# Mutating a minibinder against a bS18 acetyltransferase

Our target was [ribosomal protein bS18]-alanine N-acetyltransferase from Paracoccaceae.

Target sequence: MTPKQMAKIHALSFKEPRPWSVKEFADLLASPHTHIVTSDNGFAFVQIAGPEAELLTIAVHPCARRNGEGSNLLKNVLGTAEAAQCEEIFLEVVETNEPAIALYHAYGFENRATRKDYYNGPNGVKSHAVVMHKKL

Starting binder: QRIREFERLSGYTVRFGGLFPRPDPFDPGKRRYIFTFWLRRDGDRRYRRGSIEFENDELEFDPPYEELPEAIQERVLEHALRERERFLRR

Predicted structure:
């Protein structure tokens, strides 16, 4: 999967936070500390910093969202962090992304913190970011 | 690749975690990077996590720069800037 394909899928999935650019995905792929997990119609990025992992983003093409690809991607992200002997994995998710939050809860993630008014949306509307984590 | 346990300096051990690109939440043109490091005073059992966030040419320490021992301040910043320069040359 190319950075151009990732940016396309990401733009179909995200408005707030904003979708990431081709250049931003290329930068992530160039980082030795960033790992990609792919499926037929989706991808995820996880960063590993010593004992900590962070799920940066997870995206599945809308045509394929209801066939379990998101769950499979998340399972493989967790496997990547576990293989790297991480003690904890965390993520940030906009509070309005209820499907993603539900997926993360189903895999044992718990709320850790709230970042108030973290995302500036259109017309000055702000949304909170939820920081979630899972001990591995 | 080995995490570099750089040195025991002024009664501390410092480990460098690396430089991590991070998409800016709002501006796709803004280049953001986070450099992580781990700091332990001699005699302590646990490392304390630190970071430097870069936004273009601006930077911010956590914990604040002035709260780090002077020798640690200089060495962590030197390493972080070297890593960023190496990454930006790609």
């Amino acid at each position: 999967m190319t950075p151009k394909q990732m940016a396309k899928i990401h733009a179909l999935s995200f408005k707030e936070p904003r979708p990431w650019s081709v250049k931003e995905f290329a930068d992530l792929l160039a980082s030795p500390h960033t790992h990609i997990v792919t499926s037929d119609n989706g991808f995820a990025f996880v960063q590993i910093a010593g004992p900590e992992a962070e799920l940066l983003t997870i995206a599945v093409h809308p045509c394929a969202r209801r066939n379990g690809e998101g769950s499979n991607l998340l399972k493989n992200v967790l496997g990547t962090a576990e293989a790297a002997q991480c003690e904890e994995i965390f993520l940030e998710v906009v509070e309005t992304n209820e499907p993603a939050i539900a997926l993360y809860h189903a895999y044992g993630f718990e709320n850790r913190a709230t970042r108030k008014d973290y995302y500036n949306g259109p017309n000055g509307v702000k949304s909170h970011a939820v920081v979630m984590h899972k001990k591995l | 690749q080995r995490i570099r346990e750089f040195e025991r300096l002024s009664g501390y051990t410092v480990r460098f975690g690396g430089l991590f690109p991070r998409p800016d939440p709002f501006d796709p043109g803004k280049r953001r990077y986070i450099f992580t490091f781990w700091l332990r005073r001699d005699g302590d059992r646990r490392y304390r996590r630190g970071s430097i966030e870069f936004e273009n040419d601006e930077l911010e320490f956590d914990p604040p720069y002035e709260e780090l021992p002077e020798a640690i301040q200089e060495r962590v910043l030197e390493h972080a800037l070297r890593e960023r320069e190496r990454f930006l040359r790609r």

All structures and effects here were predicted by computation, and none was checked by experiment.

## The central strand, its loop and the flanks

We begin with isoleucine in place of Pro23 and histidine in place of Arg90. The proline had rested against target Trp20, Glu24 and Leu28, and the arginine had hydrogen-bonded to the backbone of target Ala30. Predicted affinity hardly moved, so the starting design stayed. Ile23 kept target Trp20 and Glu24, His90 found no steady partner, and contacts with target Leu56 and Tyr118 were lost nearby. The Ala30 bond appeared dispensable.

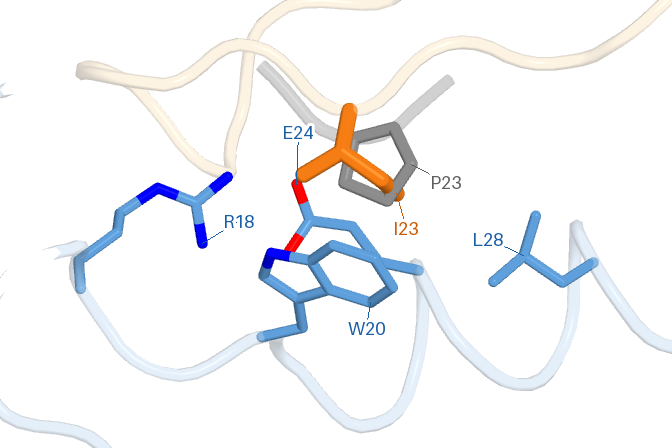
Isoleucine (orange) in place of Pro23 (gray), with target Trp20, Glu24 and Leu28 (blue). Throughout, dashed lines are the polar contacts of just the one model drawn; the text follows the consensus of the predictions, so the two can differ.

Next came serine in place of Leu19, which had grazed target Ser31 and His33, and lysine in place of Arg31, which had formed a salt bridge with target Asp27. The predicted loss was large, and the binder could not be placed reliably. Keeping the positive charge was not enough in this pair, though either mutation could have been responsible.

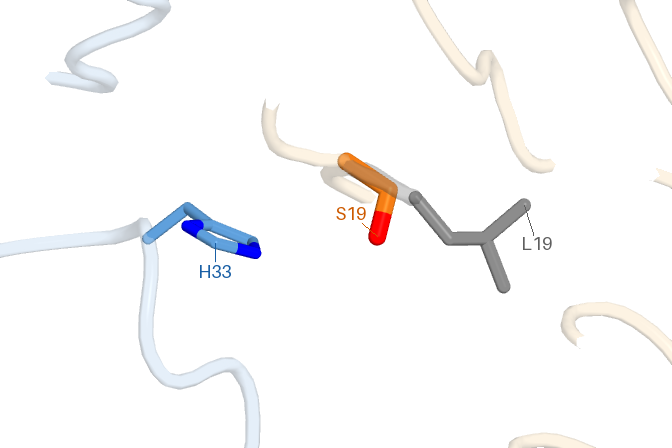
Serine in place of Leu19 near target His33, overlaid on the earlier pose.

What about tyrosine in place of Ile3, a loop residue with no steady target contact? The predicted effect was neutral, and the mutation was left behind. The ring reached target Gly50, but that contact brought no evident benefit.

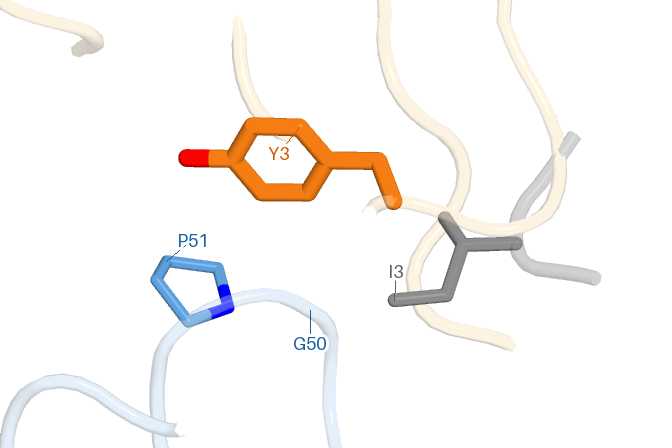
Tyrosine in place of Ile3 near target Gly50 and Pro51, with the old binder overlaid on the new pose.

Another design put glutamate in place of Pro23, beside target Trp20, Glu24 and Leu28, and isoleucine in place of Arg31, the partner of target Asp27. Predicted affinity fell sharply, with no dependable binding arrangement. Plausibly, this acidic patch disfavored both an added negative charge and a lost positive one.

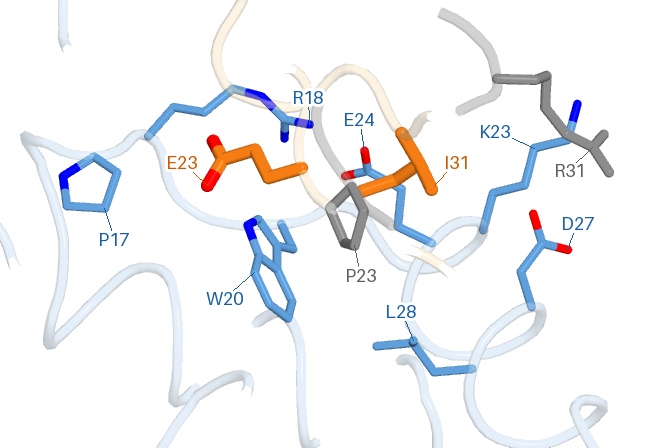
Glutamate in place of Pro23 and isoleucine in place of Arg31, overlaid on the earlier pose near target Trp20, Glu24 and Asp27.

Then came tyrosine in place of Pro21 and glutamine in place of the binder's Asp27. The proline had touched target Asp27, Leu28 and Ser31, with a backbone hydrogen bond to Gln47; the aspartate had brushed target Arg18. Predicted affinity stayed level, and neither mutation was kept. Tyr21 retained the Gln47 bond and added one to target Ser31, while binder Pro25 left target Tyr118, so the changes may have offset each other.

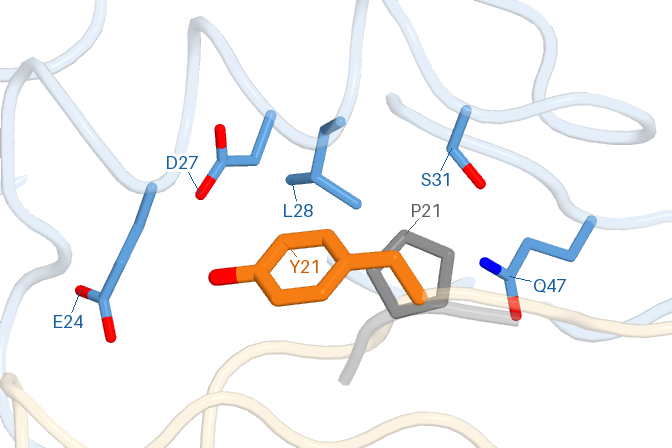
Tyrosine in place of Pro21, with target Glu24, Asp27, Leu28, Ser31 and Gln47.

Now consider leucine in place of Phe20 and histidine in place of Asp24. The phenylalanine had covered target His33, Gln47, Ile48 and Ala49, and the aspartate had made a backbone hydrogen bond with target Arg18. The predicted effect was positive, making this the best design so far. Leu20 kept all those neighbors except Ile48, His24 preserved the bond, and binder Arg49 settled against target Glu52. Leucine may have fitted better, or shedding a negative charge may have suited the acidic surroundings.

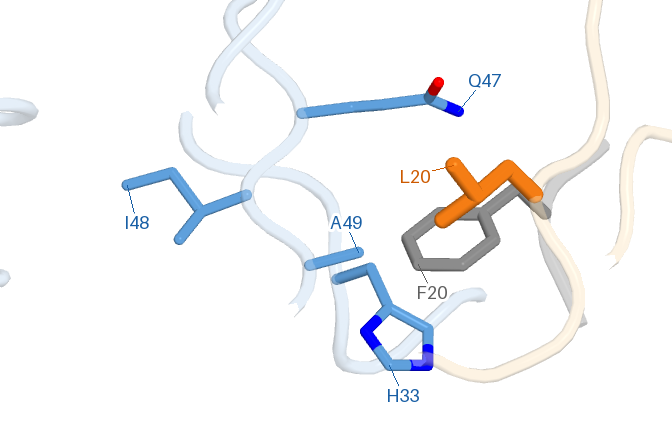
Leucine in place of Phe20, with target His33, Gln47, Ile48 and Ala49.

## The helix and the neighboring strand

Onto that design went valine in place of Thr36, which had skimmed target Ala49, and tryptophan in place of Phe87, which had leaned on target Asp27 and Ser31. Predicted affinity rose, and both were carried forward. Val36 still only skimmed Ala49, and Trp87 lay against Asp27 alone, so the contacts did not explain the gain.

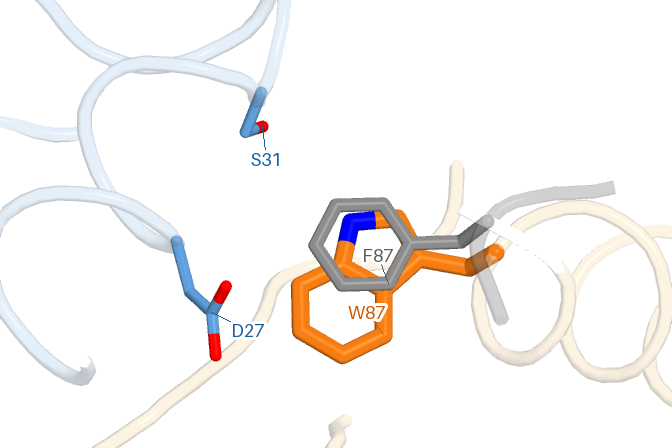
Tryptophan in place of Phe87, with target Asp27 and Ser31.

## Along the central strand and loop

The following design had glycine in place of Leu20, which had touched target His33, Gln47 and Ala49, and proline in place of binder Asp27, at the edge of target Arg18. The pair was expected to hurt badly, and its position on the target was uncertain. Glycine removed a hydrophobic side chain and may have loosened the strand, while proline may have distorted the loop.

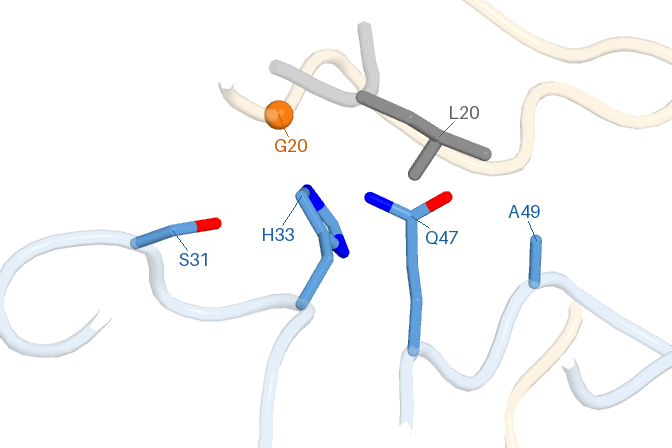
Glycine in place of Leu20, with target His33, Gln47 and Ala49.

Two prolines changed next, with asparagine in place of Pro21 and valine in place of Pro23. Between them, they had contacted target Trp20, Glu24, Leu28, Ser31 and Gln47. Predicted affinity was far lower, and no convincing complex emerged. Each proline had been replaced before without overall cost, so perhaps these side chains fitted poorly, or losing both rings left the segment too flexible.

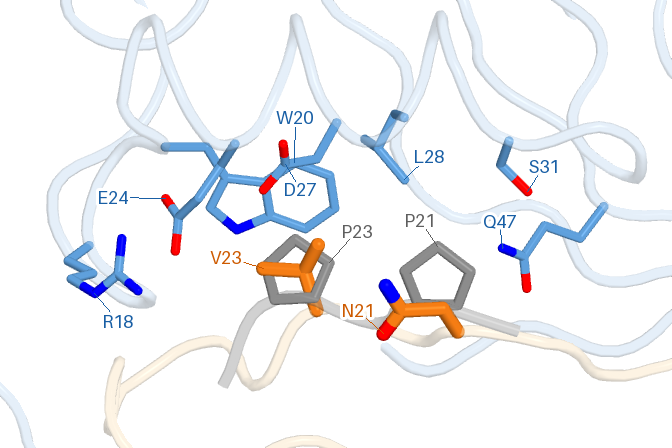
Asparagine in place of Pro21 and valine in place of Pro23, with target Trp20, Leu28 and Gln47.

Methionine in place of Pro23, again facing target Trp20, Glu24 and Leu28, came with lysine in place of Arg90, by then only grazing target Ala30. The predicted effect was strongly negative, leaving no trustworthy arrangement to inspect. Since Arg90 had seemed dispensable, flexible methionine was the likelier cause.

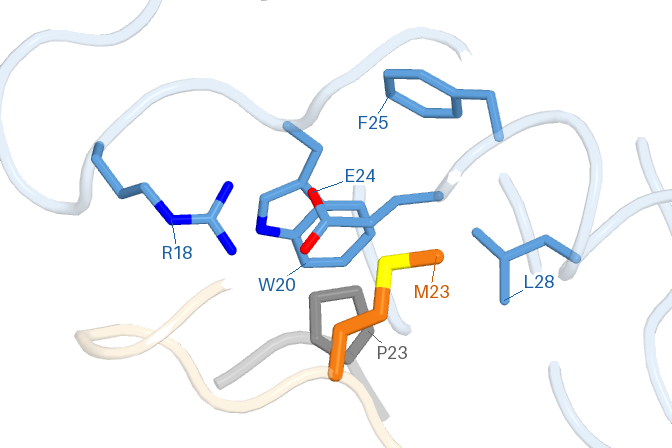
Methionine in place of Pro23, with target Trp20, Glu24 and Leu28.

Farther along, we had threonine in place of Pro28, which had rested on target Arg18, and asparagine in place of Arg32, which had hydrogen-bonded to target Tyr118. A large predicted loss followed. Thr28 still met Arg18, but Asn32 had no steady partner, and the binder shifted, losing packing against target Leu56 and Glu52. Asparagine may have been too short, or the loop may have needed proline's stiffness.

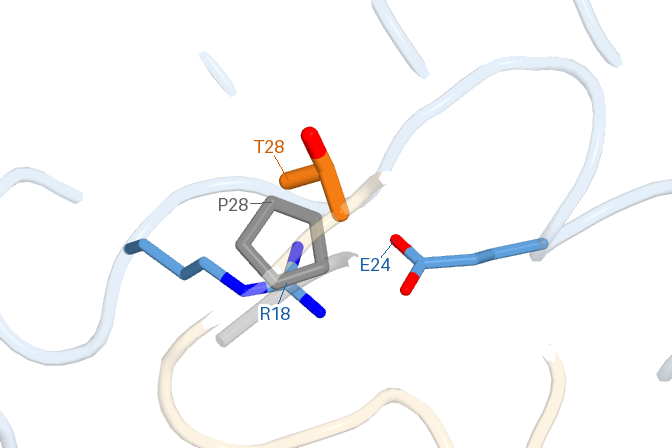
Threonine in place of Pro28, with target Arg18 and Glu24.

Alanine in place of Gly18 added a methyl group where the binder had just reached target His33. Predicted affinity fell. Ala18 made fuller contact with His33, so contact alone did not explain the result; perhaps the strand favored a backbone shape easier for glycine.

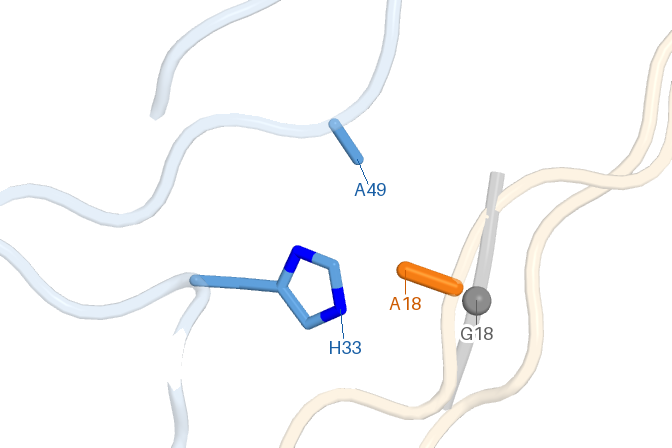
Alanine in place of Gly18, with target His33 and Ala49.

Next were valine in place of Ile3, which still had no steady partner, and isoleucine in place of Leu20, which had met target His33, Gln47 and Ala49. Predicted affinity dropped steeply. Val3 stayed out of contact, and Ile20 lost Ala49. Although binder Gly17 gained a backbone bond to His33, the bond to target Tyr118 and packing on target Glu52 disappeared. Isoleucine's branching near the backbone may have fitted poorly, though it was never tried alone.

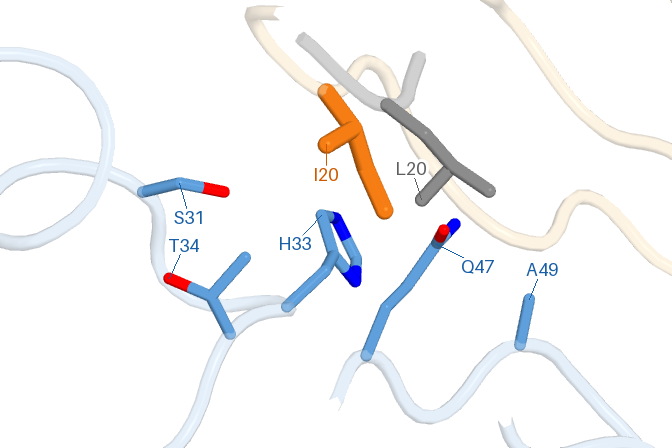
Isoleucine in place of Leu20, with target His33, Gln47 and Ala49.

## Around target Glu52, Gly50 and His33

Take tyrosine in place of Arg49, whose side chain had lain against target Glu52 in a salt bridge. This was expected to hurt greatly. Tyr49 scarcely reached Glu52, and binder Leu20 lost target Gln47. As a single mutation, it was good evidence that the charge pair mattered.

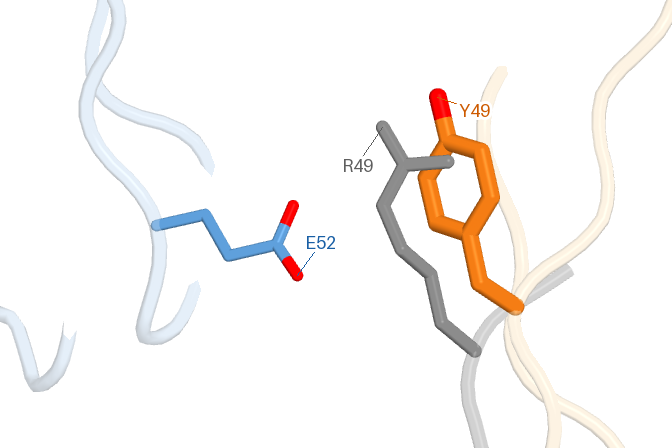
Tyrosine in place of Arg49, with target Glu52.

Tyrosine in place of Ile3 then returned, with the isoleucine still making no steady contact. Predicted affinity was higher, and this became the best design so far. Tyr3 only brushed target Gly50, too little to explain the gain. Since the same mutation had been neutral earlier, its value apparently depended on the intervening changes.

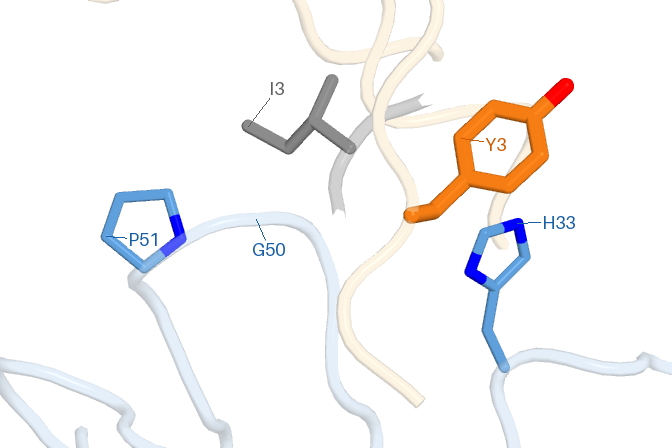
Tyrosine in place of Ile3, with target His33, Gly50 and Pro51.

Alanine in place of Gly18 also returned, where glycine had lightly touched target His33. The predicted effect was negative, so glycine stayed. Alanine again sat against His33, suggesting that the methyl group was unwelcome in either background.

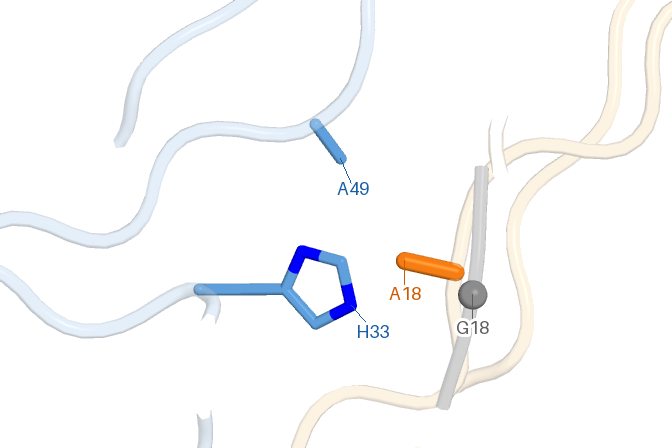
Alanine in place of Gly18, beside target His33 and Ala49.

## The whole interface

The best design overall carried Tyr3, Leu20, His24, Val36 and Trp87. Its predicted affinity was far higher than at the start, and its interface was modelled with confidence.

Final binder: QRYREFERLSGYTVRFGGLLPRPHPFDPGKRRYIFVFWLRRDGDRRYRRGSIEFENDELEFDPPYEELPEAIQERVLEHALRERERWLRR

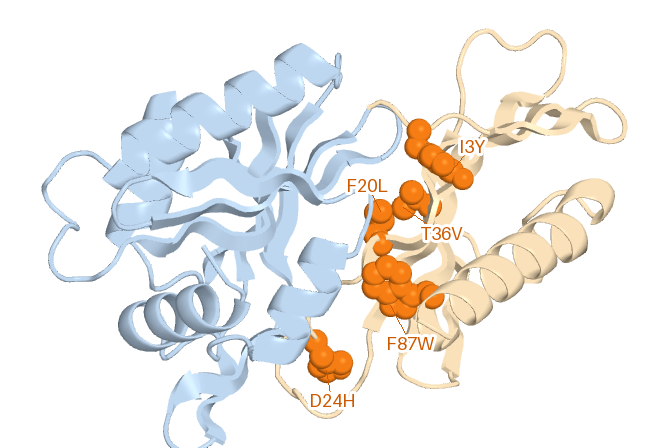
The final complex, with the target pale blue, the binder pale orange and the mutated side chains as orange spheres.

So what did this target want? The predictions favored an interface centered on binder positions 20 to 28. Leucine at 20 met target His33, Gln47 and Ala49, while prolines at 21 and 23 covered the patch around target Leu28, although tyrosine and isoleucine, respectively, were tolerated. Binder Arg22, never varied, paired with target Glu54, and the loop beyond it reached target Arg18 and Tyr118 through Asn120.

Around that center, the predictions favored arginine at 49 for target Glu52, glycine at 18 and, in the improved background, tyrosine at 3. Support for Leu20 with His24, for Val36 with Trp87, and for keeping Arg31 and Arg32 came only from paired mutations. The clearest things to avoid were losing the salt bridge at 49 and enlarging Gly18. Less certainly, the predictions argued against glycine or isoleucine at 20 and against trading the interface prolines for small polar, acidic or flexible residues.